The starting design is a small protein of 63 residues, modelled against the catalytic subunit of molybdopterin synthase, an enzyme that helps build the molybdenum cofactor. The target sequence used here may be one domain of the full protein. Both the structures and the verdicts on binding come from computer prediction, not from any measurement.

Target sequence: MAAPVTVRVQRDDFDIAAEVSALCRARTDIGAVVTFSGLCRDEAGALSALELEHYPGMAEAEIERICHEAVERFGLQAATAIHRFGRMEPGANIVLVATASPHRQAAFDGANFIMDFLKTSAPFWKKEHHADGSAGDWVSAKDADDAARDRWTRR

Starting design: RDLSLMRFYVQIRMPDREPAPLHDLDGNFALRRAAFAIEEGWSVAVWDEDGRLRLRYEAPPRR

This is the structural model for those sequences.
Amino acid sequence: MAAPVTVRVQRDDFDIAAEVSALCRARTDIGAVVTFSGLCRDEAGALSALELEHYPGMAEAEIERICHEAVERFGLQAATAIHRFGRMEPGANIVLVATASPHRQAAFDGANFIMDFLKTSAPFWKKEHHADGSAGDWVSAKDADDAARDRWTRR
Amino acid sequence: RDLSLMRFYVQIRMPDREPAPLHDLDGNFALRRAAFAIEEGWSVAVWDEDGRLRLRYEAPPRR
């Protein structure tokens, strides 16, 4: 079975190298692979954990639709998207997007297309847990990015 | 009417859980998400960008 799209929404960590190997398995016509890894980033040592939630089934269905759209739009040979949920500590993997294409630019464009959806629209929301035991509010990823951008543009 | 050019705010509440934050989506994502929620028996509300309520489905309480 050579399904061109692999999507998982999971609590458990994943192995980036194994996923890239699986993306390319049993074929010699791939010219480019692009991988993006998103990690839980500490901000000035204040973060003890990032907690992510999702709607069971919905996130996977939406990511699958977007990955298939990327394949069709950019002529990708394969796409993989894995997104975690639950509690993650600084440095932990959050997300992997990997695309395969005969051509470099299409692989980059496909990966960017999928990541733009994940950063702005995917049905995840997050809460920051702080080293002092406090916690922030639940927010969507887009709202958090917009607030950060607004702070910079006001300066 | 091209839904991809329209913006909506969507909020979904699964049974026995707090409502999730509002999500700002284009109309295609908003429609699909609302349909998914209704099929699952989850509550959903959708507002347009002017703040006008366009859809509300309240799932019955689960016991």
């Amino acid at each position: 079975m050579a399904a061109p799209v692999t999507v998982r929404v999971q609590r458990d960590d994943f192995d980036i190298a194994a996923e890239v190997s699986a993306l390319c398995r049993a074929r010699t016509d791939i010219g480019a692979v692009v991988t993006f890894s998103g990690l839980c980033r500490d901000e000035a040592g204040a973060l003890s954990a990032l907690e992510l939630e999702h709607y069971p089934g919905m996130a996977e269905a939406e990511i699958e639709r977007i990955c298939h759209e990327a394949v069709e739009r950019f002529g990708l040979q394969a796409a993989t998207a894995i997104h975690r949920f639950g509690r993650m500590e600084p440095g932990a993997n959050i997300v992997l997007v990997a695309t395969a294409s005969p051509h470099r630019q299409a692989a980059f464009d496909g990966a960017n297309f999928i990541m733009d959806f994940l950063k702005t629209s995917a049905p995840f929301w997050k809460k920051e847990h702080h080293a002092d035991g406090s916690a922030g509010d639940w927010v969507s990823a887009k709202d958090a990015d917009d607030a950060a951008r607004d702070r910079w543009t006001r300066r | 009417r091209d839904l991809s050019l329209m913006r909506f705010y969507v909020q979904i509440r699964m049974p026995d859980r707090e409502p999730a934050p509002l999500h700002d989506l284009d109309g295609n994502f908003a429609l699909r998400r609302a349909a998914f929620a209704i099929e699952e028996g989850w509550s959903v509300a959708v507002w347009d960008e002017d703040g006008r309520l366009r859809l509300r489905y309240e799932a019955p309480p689960r016991r």

The binder sits over a mixed patch of the target. Part of it is greasy or aromatic (Y55, M58, F117, W125), part is small or polar (G57, S121, S140), and two charged residues, E62 and R65, lie on a helix. From the binder's first strand and the loops that follow, I12, M14 and A20 all touch the target's Y55, as does W42 from a later loop. P21 reaches the target's W125, W138 and V139. On the second strand, H23 bonds to the backbone of the target's F124, and L25 rests on S121. The binder's helix supplies F29, which meets I66 and F117; R32, which lies near R65; R33, which forms a salt bridge with E62; and F36, which covers G57 and M58.

Q: I12 is on the binder's first strand. What does the substitution I12→M do?

A: Computed binding goes down. M12 still touches the target's Y55 and M58, and its backbone even gains a hydrogen bond to Y55. But the pose shifts, and the binder's H23 loses its hydrogen bond to the backbone of the target's F124. A likely reason is that the longer, more flexible side chain fits less neatly. The working design keeps I12.

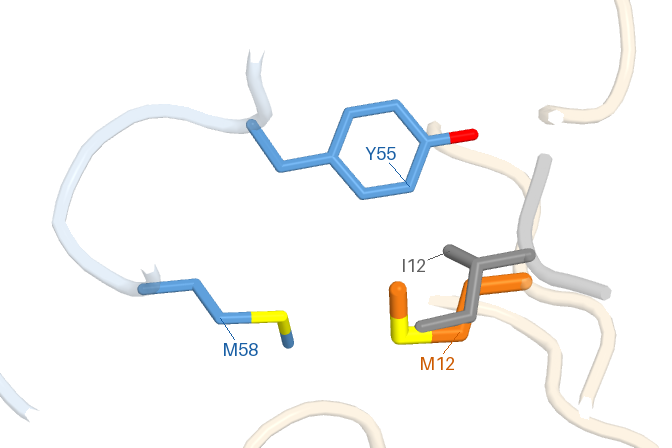
I12→M in close-up, with the old side chain gray, the new one orange and the target's Y55 and M58 blue. Dashes in these pictures mark polar contacts in a single prediction; some don't hold up in repeat predictions, and the text doesn't count them.

Q: L25 is on the binder's second strand. How does the complex respond to L25→F?

A: The mutant is predicted to destabilize the complex. In the working design L25 rests on the target's S121; with F25 the model no longer settles on a trustworthy placement. Phenylalanine is bulkier than leucine, so a lack of room beside this small serine may be the cause. L25 stays.

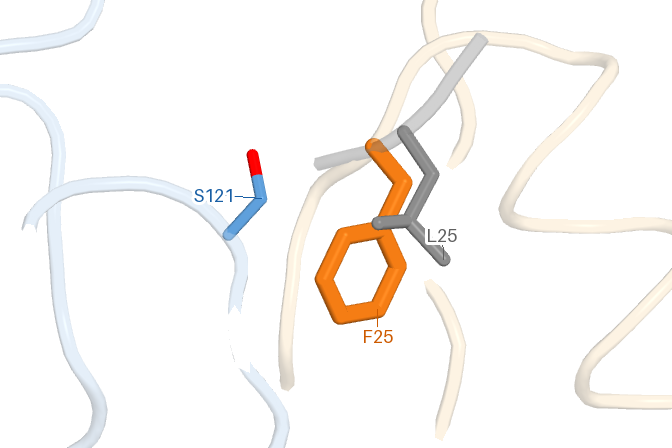
L25→F in close-up, beside the target's S121.

Q: D26 is at the end of the same strand. Does D26→N, which removes a negative charge, matter?

A: Computed binding hardly moves. Neither D26 nor N26 has a lasting contact with the target, so the charge probably has little to act on here. With nothing gained, the working design is unchanged.

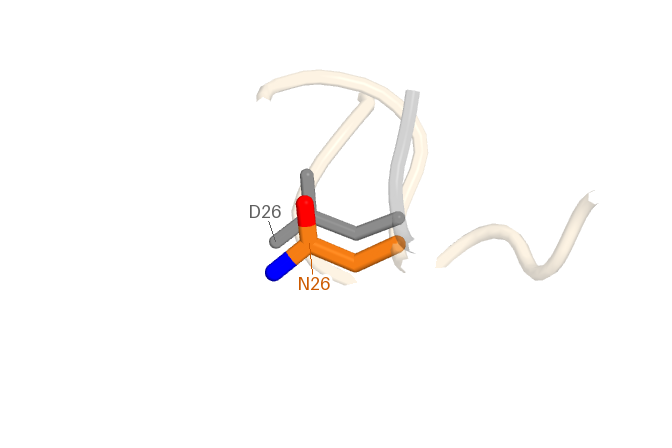
D26→N in close-up, with no target residue near enough to be drawn.

Q: R32 is on the binder's helix. What follows from R32→I, which trades a charged side chain for a greasy one?

A: The predicted effect is strongly negative. R32 lies against the target's R65, a pairing of like charges that might look like a flaw, yet the model finds no reliable placement once I32 takes over. Perhaps a long, polar side chain suits this charged spot better than a greasy one, though the contacts alone don't explain so large a drop. R32 remains.

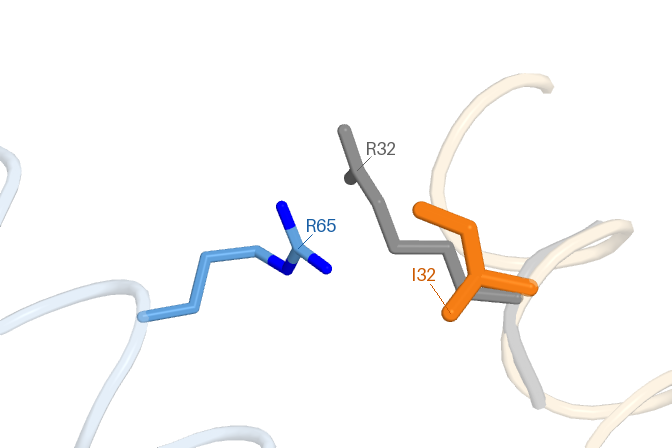
R32→I laid onto the earlier design's pose, near the target's R65.

Q: F36 is further along the helix. What is the effect of F36→N?

A: Computed binding falls sharply. F36 covers the target's G57 and M58, and N36 leaves the model without a dependable pose. Asparagine is smaller and polar, so it probably makes a poor partner for greasy M58. The working design holds on to F36.

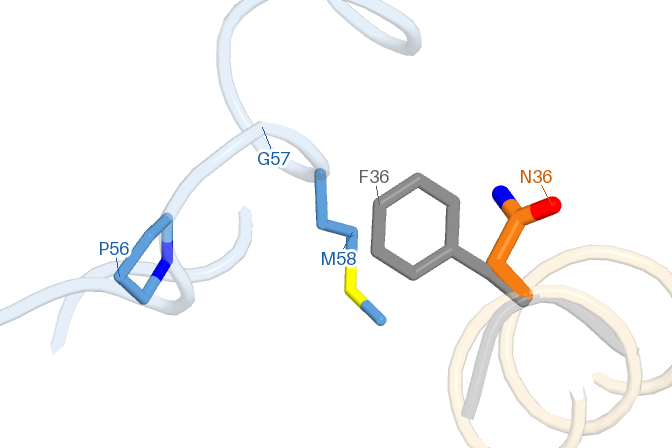
F36→N laid onto the earlier design's pose, with the target's P56, G57 and M58.

Q: Back on the first strand, what if position 12 carries a charge, through I12→E?

A: This mutant is predicted to destabilize the complex severely. I12 touches the target's Y55 and M58, while E12 gives no pose that can be relied on. The likely reason is that a negative charge is poorly matched to those largely greasy neighbors. I12 stays once more.

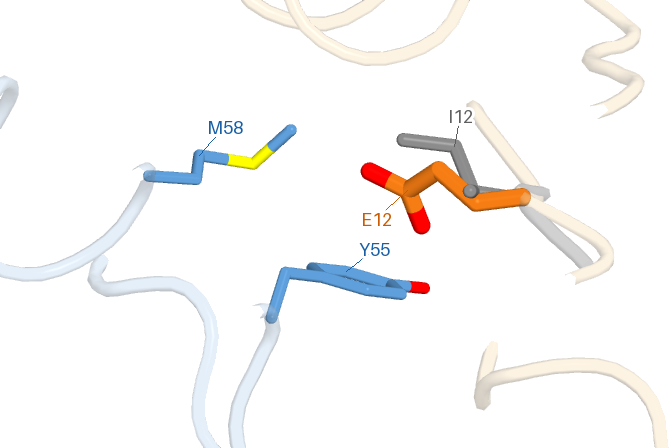
I12→E laid onto the earlier design's pose, beside the target's Y55 and M58.

Q: F29 is on the helix. What changes with F29→M, which replaces a ring with a flexible chain?

A: Very little: computed binding stays about level. F29 touches the target's I66 and F117, and M29 keeps only F117, while the binder's R33 adds packing against E62. Both side chains are large and greasy, which may be why the swap is tolerated. The working design still has F29.

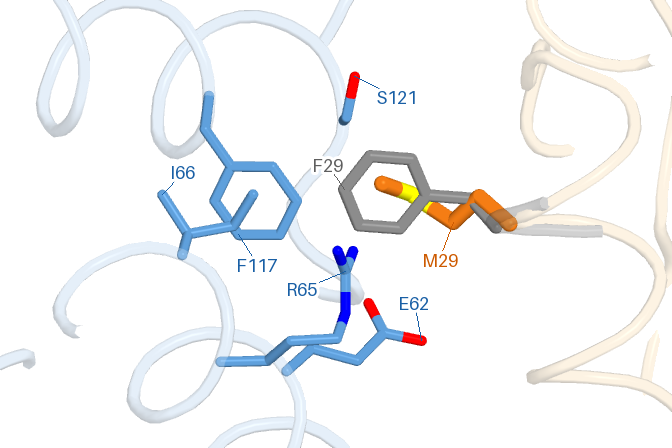
F29→M in close-up, with the target's E62, R65, I66, F117 and S121.

Q: H23 is on the second strand. What does H23→F do, given that it removes a side chain able to hydrogen-bond?

A: Computed binding goes up. H23 bonds to the backbone of the target's F124 and touches S140. F23 gives up that bond but meets Y55, P123, W125 and S140, and nearby the binder's M14 now reaches W125 and R33 packs against E62. Wider greasy, aromatic contact plausibly outweighs the lost bond. F23 enters the working design.

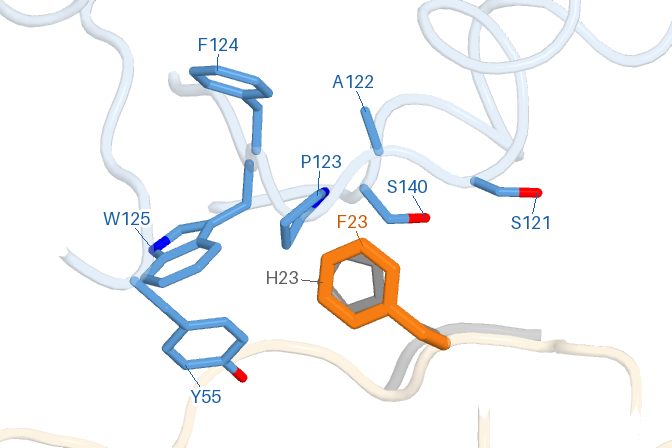
H23→F in close-up, with the target's Y55, S121, A122, P123, F124, W125 and S140.

Q: Does a larger ring system at the same place, F23→W, change the picture?

A: The predicted effect is negative. W23 touches the target's A122, P123, F124 and S140, but it loses F23's contacts with Y55 and W125, and the binder's M14 lets go of W125 too. Tryptophan may simply be too big to sit where phenylalanine does. F23 is kept.

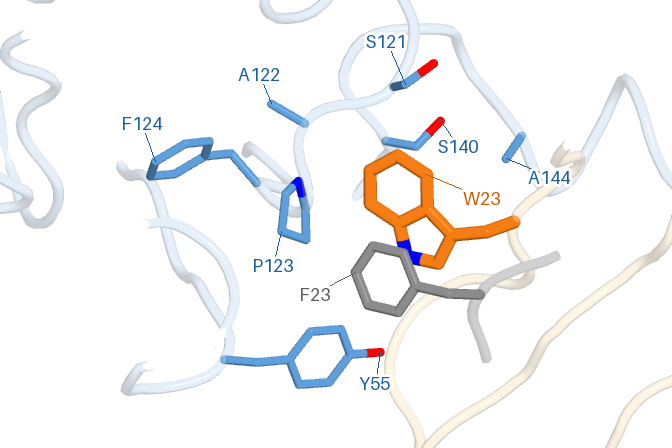
F23→W in close-up, with the target's Y55, S121, A122, P123, F124, S140 and A144.

Q: D24 is next along the strand. What comes of D24→F?

A: Computed binding is essentially unchanged. D24 lies against the target's K142, whereas F24 has no lasting contact. The contact with K142 therefore seems to count for little in the prediction. D24 stays in the working design.

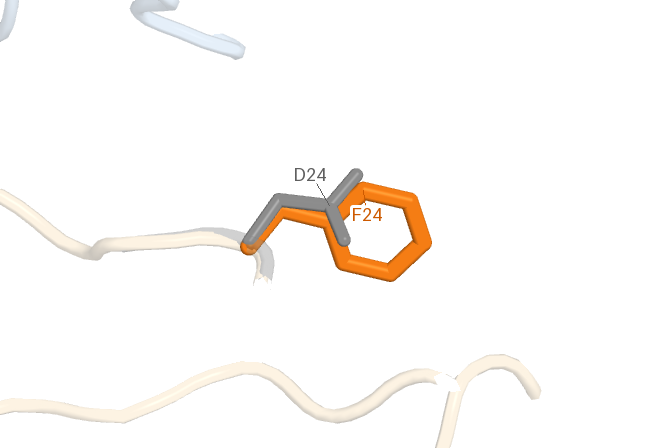
D24→F, with the old binder laid onto the new pose and no target residue near enough to be drawn.

Q: A20 is in the loop before the second strand. Can it be enlarged, as in A20→I?

A: Computed binding drops steeply. A20 touches the target's Y55 and W125; with I20 the model offers no convincing placement. Isoleucine is much larger than alanine, so crowding against those two big rings is a reasonable guess. A20 remains.

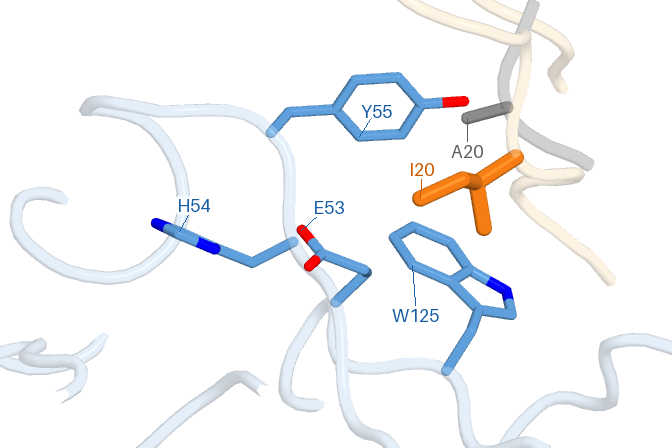
A20→I in close-up, with the target's E53, H54, Y55 and W125.

Q: What if two strand positions change together, I12→M and L25→Q?

A: The pair is predicted to destabilize the complex badly. In the working design I12 rests on the target's Y55 and L25 on S121, and the double mutant has no reliable pose at either position. Trading leucine for polar glutamine may add to the harm, but the two substitutions can't be separated here. Neither is carried forward.

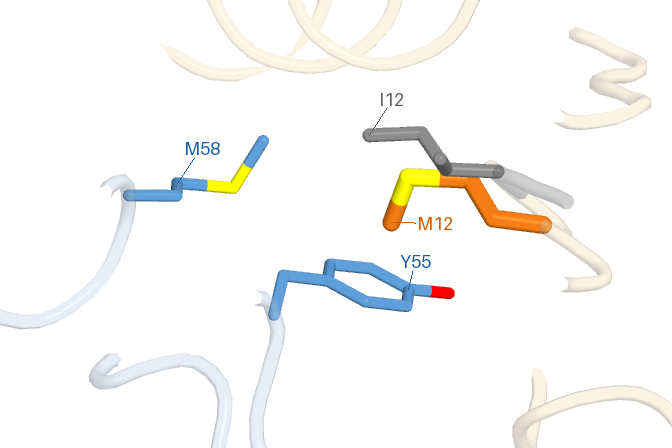
I12→M from the double mutant with L25→Q, near the target's Y55 and M58.

Q: Position 23 now holds a ring. What does F23→L, greasy but not aromatic, do?

A: The predicted effect is strongly negative. F23 touches the target's Y55, P123, W125 and S140, while L23 keeps only a faint contact with S140. The smaller side chain, without a ring, probably can't span the same neighbors. F23 stays.

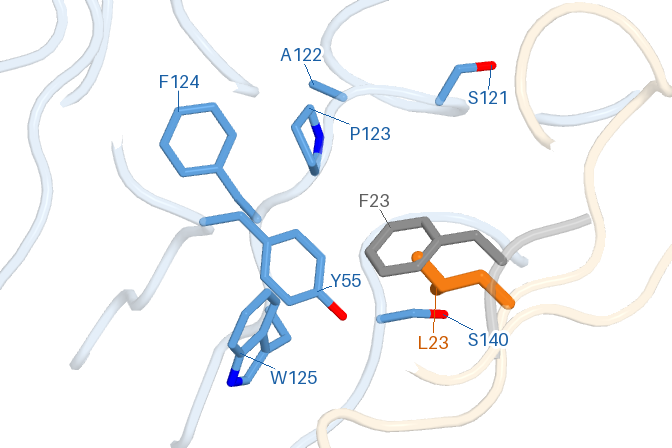
F23→L in close-up, with the target's Y55, S121, A122, P123, F124, W125 and S140.

Q: What does the double mutant F23→Y with W42→D do, the second substitution being in a later loop?

A: Computed binding falls a long way. F23 has its four target neighbors and W42 rests on Y55, but the mutant has no trustworthy pose at either site. Swapping a large aromatic ring for a small negative charge at position 42 is a likely source of trouble, yet tyrosine's share is unknown. The working design keeps both F23 and W42.

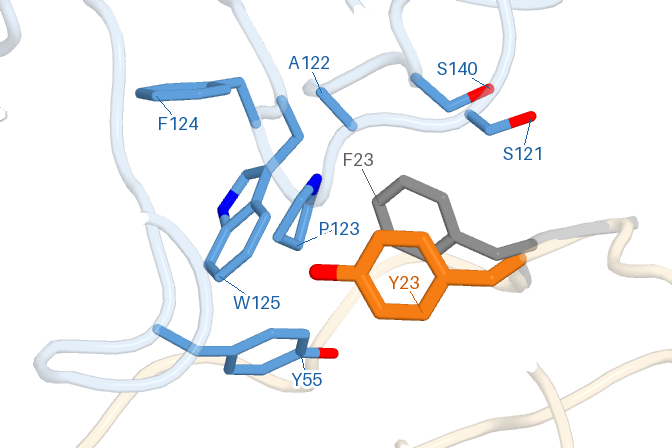
F23→Y from the double mutant with W42→D, laid onto the earlier design's pose, with the target's Y55, S121, A122, P123, F124, W125 and S140.

Q: P21 is in the loop beside A20. What happens with P21→M?

A: The mutant is predicted to destabilize the complex by a wide margin. P21 touches the target's W125, W138 and V139, and M21 leaves no dependable pose. Methionine is far more flexible than proline, so the loop may lose a shape that helps it sit there. P21 remains.

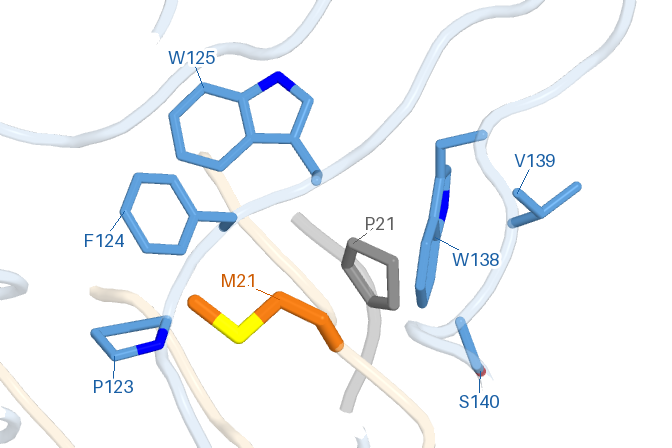
P21→M in close-up, with the target's P123, F124, W125, W138, V139 and S140.

Q: What do R17→V, in a loop, and F29→V, on the helix, do together?

A: Computed binding goes down. R17 forms a salt bridge with the target's E53, which V17 can't make. F29 touches E62, I66 and F117, while V29 only grazes E62. The binder's M14 also loses W125, although I12 gains a backbone hydrogen bond to Y55. A lost charge pair and a smaller side chain are both plausible causes, and their shares are unclear. Neither substitution is kept.

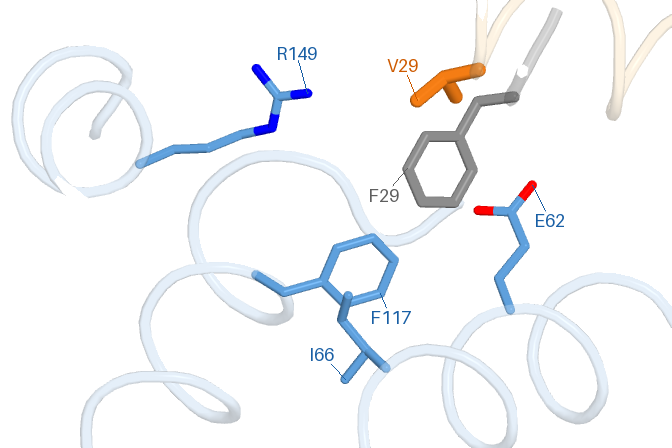
F29→V from the double mutant with R17→V, with the target's E62, I66, F117 and R149.

Q: What about A20→G in the loop combined with F36→W on the helix?

A: Together they are predicted to stabilize the complex. G20 only grazes the target's Y55 and loses W125, while W36 still covers G57 and M58. Elsewhere the binder's I12 gains a backbone hydrogen bond to Y55 and a contact with M58, which W42 now touches as well; M14 loses W125, and P21 loses W138 and V139. The gathering of greasy side chains around M58 may help, but credit can't be divided between the two. Both G20 and W36 join the working design.

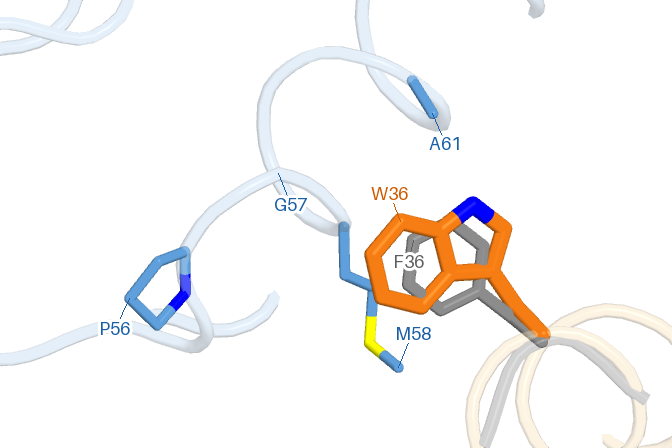
F36→W from the double mutant with A20→G, the old binder laid onto the new pose, with the target's P56, G57, M58 and A61.

Q: On the helix once more, what does F29→L do?

A: Computed binding goes up. F29 touches the target's E62, I66 and F117, and L29 keeps only E62, so the listed contacts don't explain the gain. L29 is carried forward.

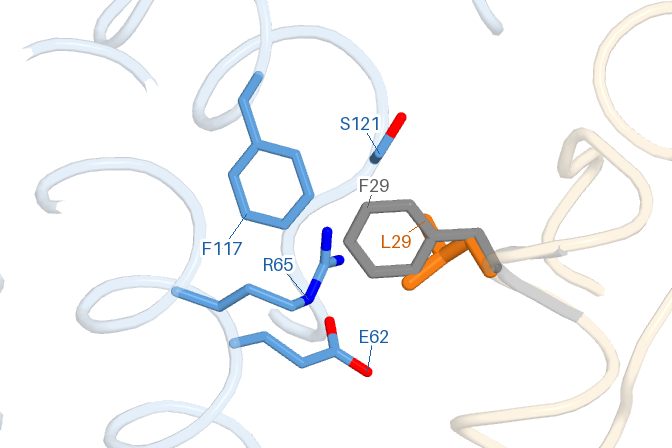
F29→L, with the old binder laid onto the new pose and the target's E62, R65, F117 and S121.

That last mutant is the best design overall, with computed binding far above the start. It carries A20→G, H23→F, F29→L and F36→W.

Final design: RDLSLMRFYVQIRMPDREPGPLFDLDGNLALRRAAWAIEEGWSVAVWDEDGRLRLRYEAPPRR

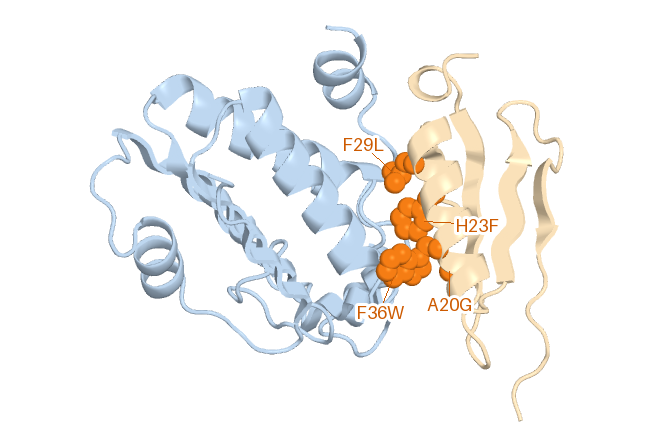
The whole final complex, target pale blue and binder pale orange, with the side chains that differ from the start as orange spheres.

What does this target want from a binder? Around its Y55 and M58, the predictions favor greasy contact: isoleucine at position 12, where methionine does worse and glutamate much worse, and a large aromatic at position 36, where asparagine fails. Tryptophan at 36 is promising but was only modelled alongside A20→G. W42 also serves this patch, though its one replacement, aspartate, came with a second change.

Near the target's P123 and W125, position 23 favors phenylalanine over histidine, tryptophan and leucine; tyrosine there remains unsettled. The neighboring loop favors a small residue at 20, since isoleucine fails, and proline at 21. Beside S121, leucine at 25 is preferred to phenylalanine.

On the helix, R32 is best left alone despite the target's R65 nearby, and R33, never changed, keeps its salt bridge with E62 throughout the final model. Position 29 accepts phenylalanine or methionine and favors leucine, while valine was seen only in a losing pair. Positions 24 and 26 appear to matter little. Above all, the predictions advise against putting a charge at position 12, bulk at position 20 or a small polar side chain at position 36.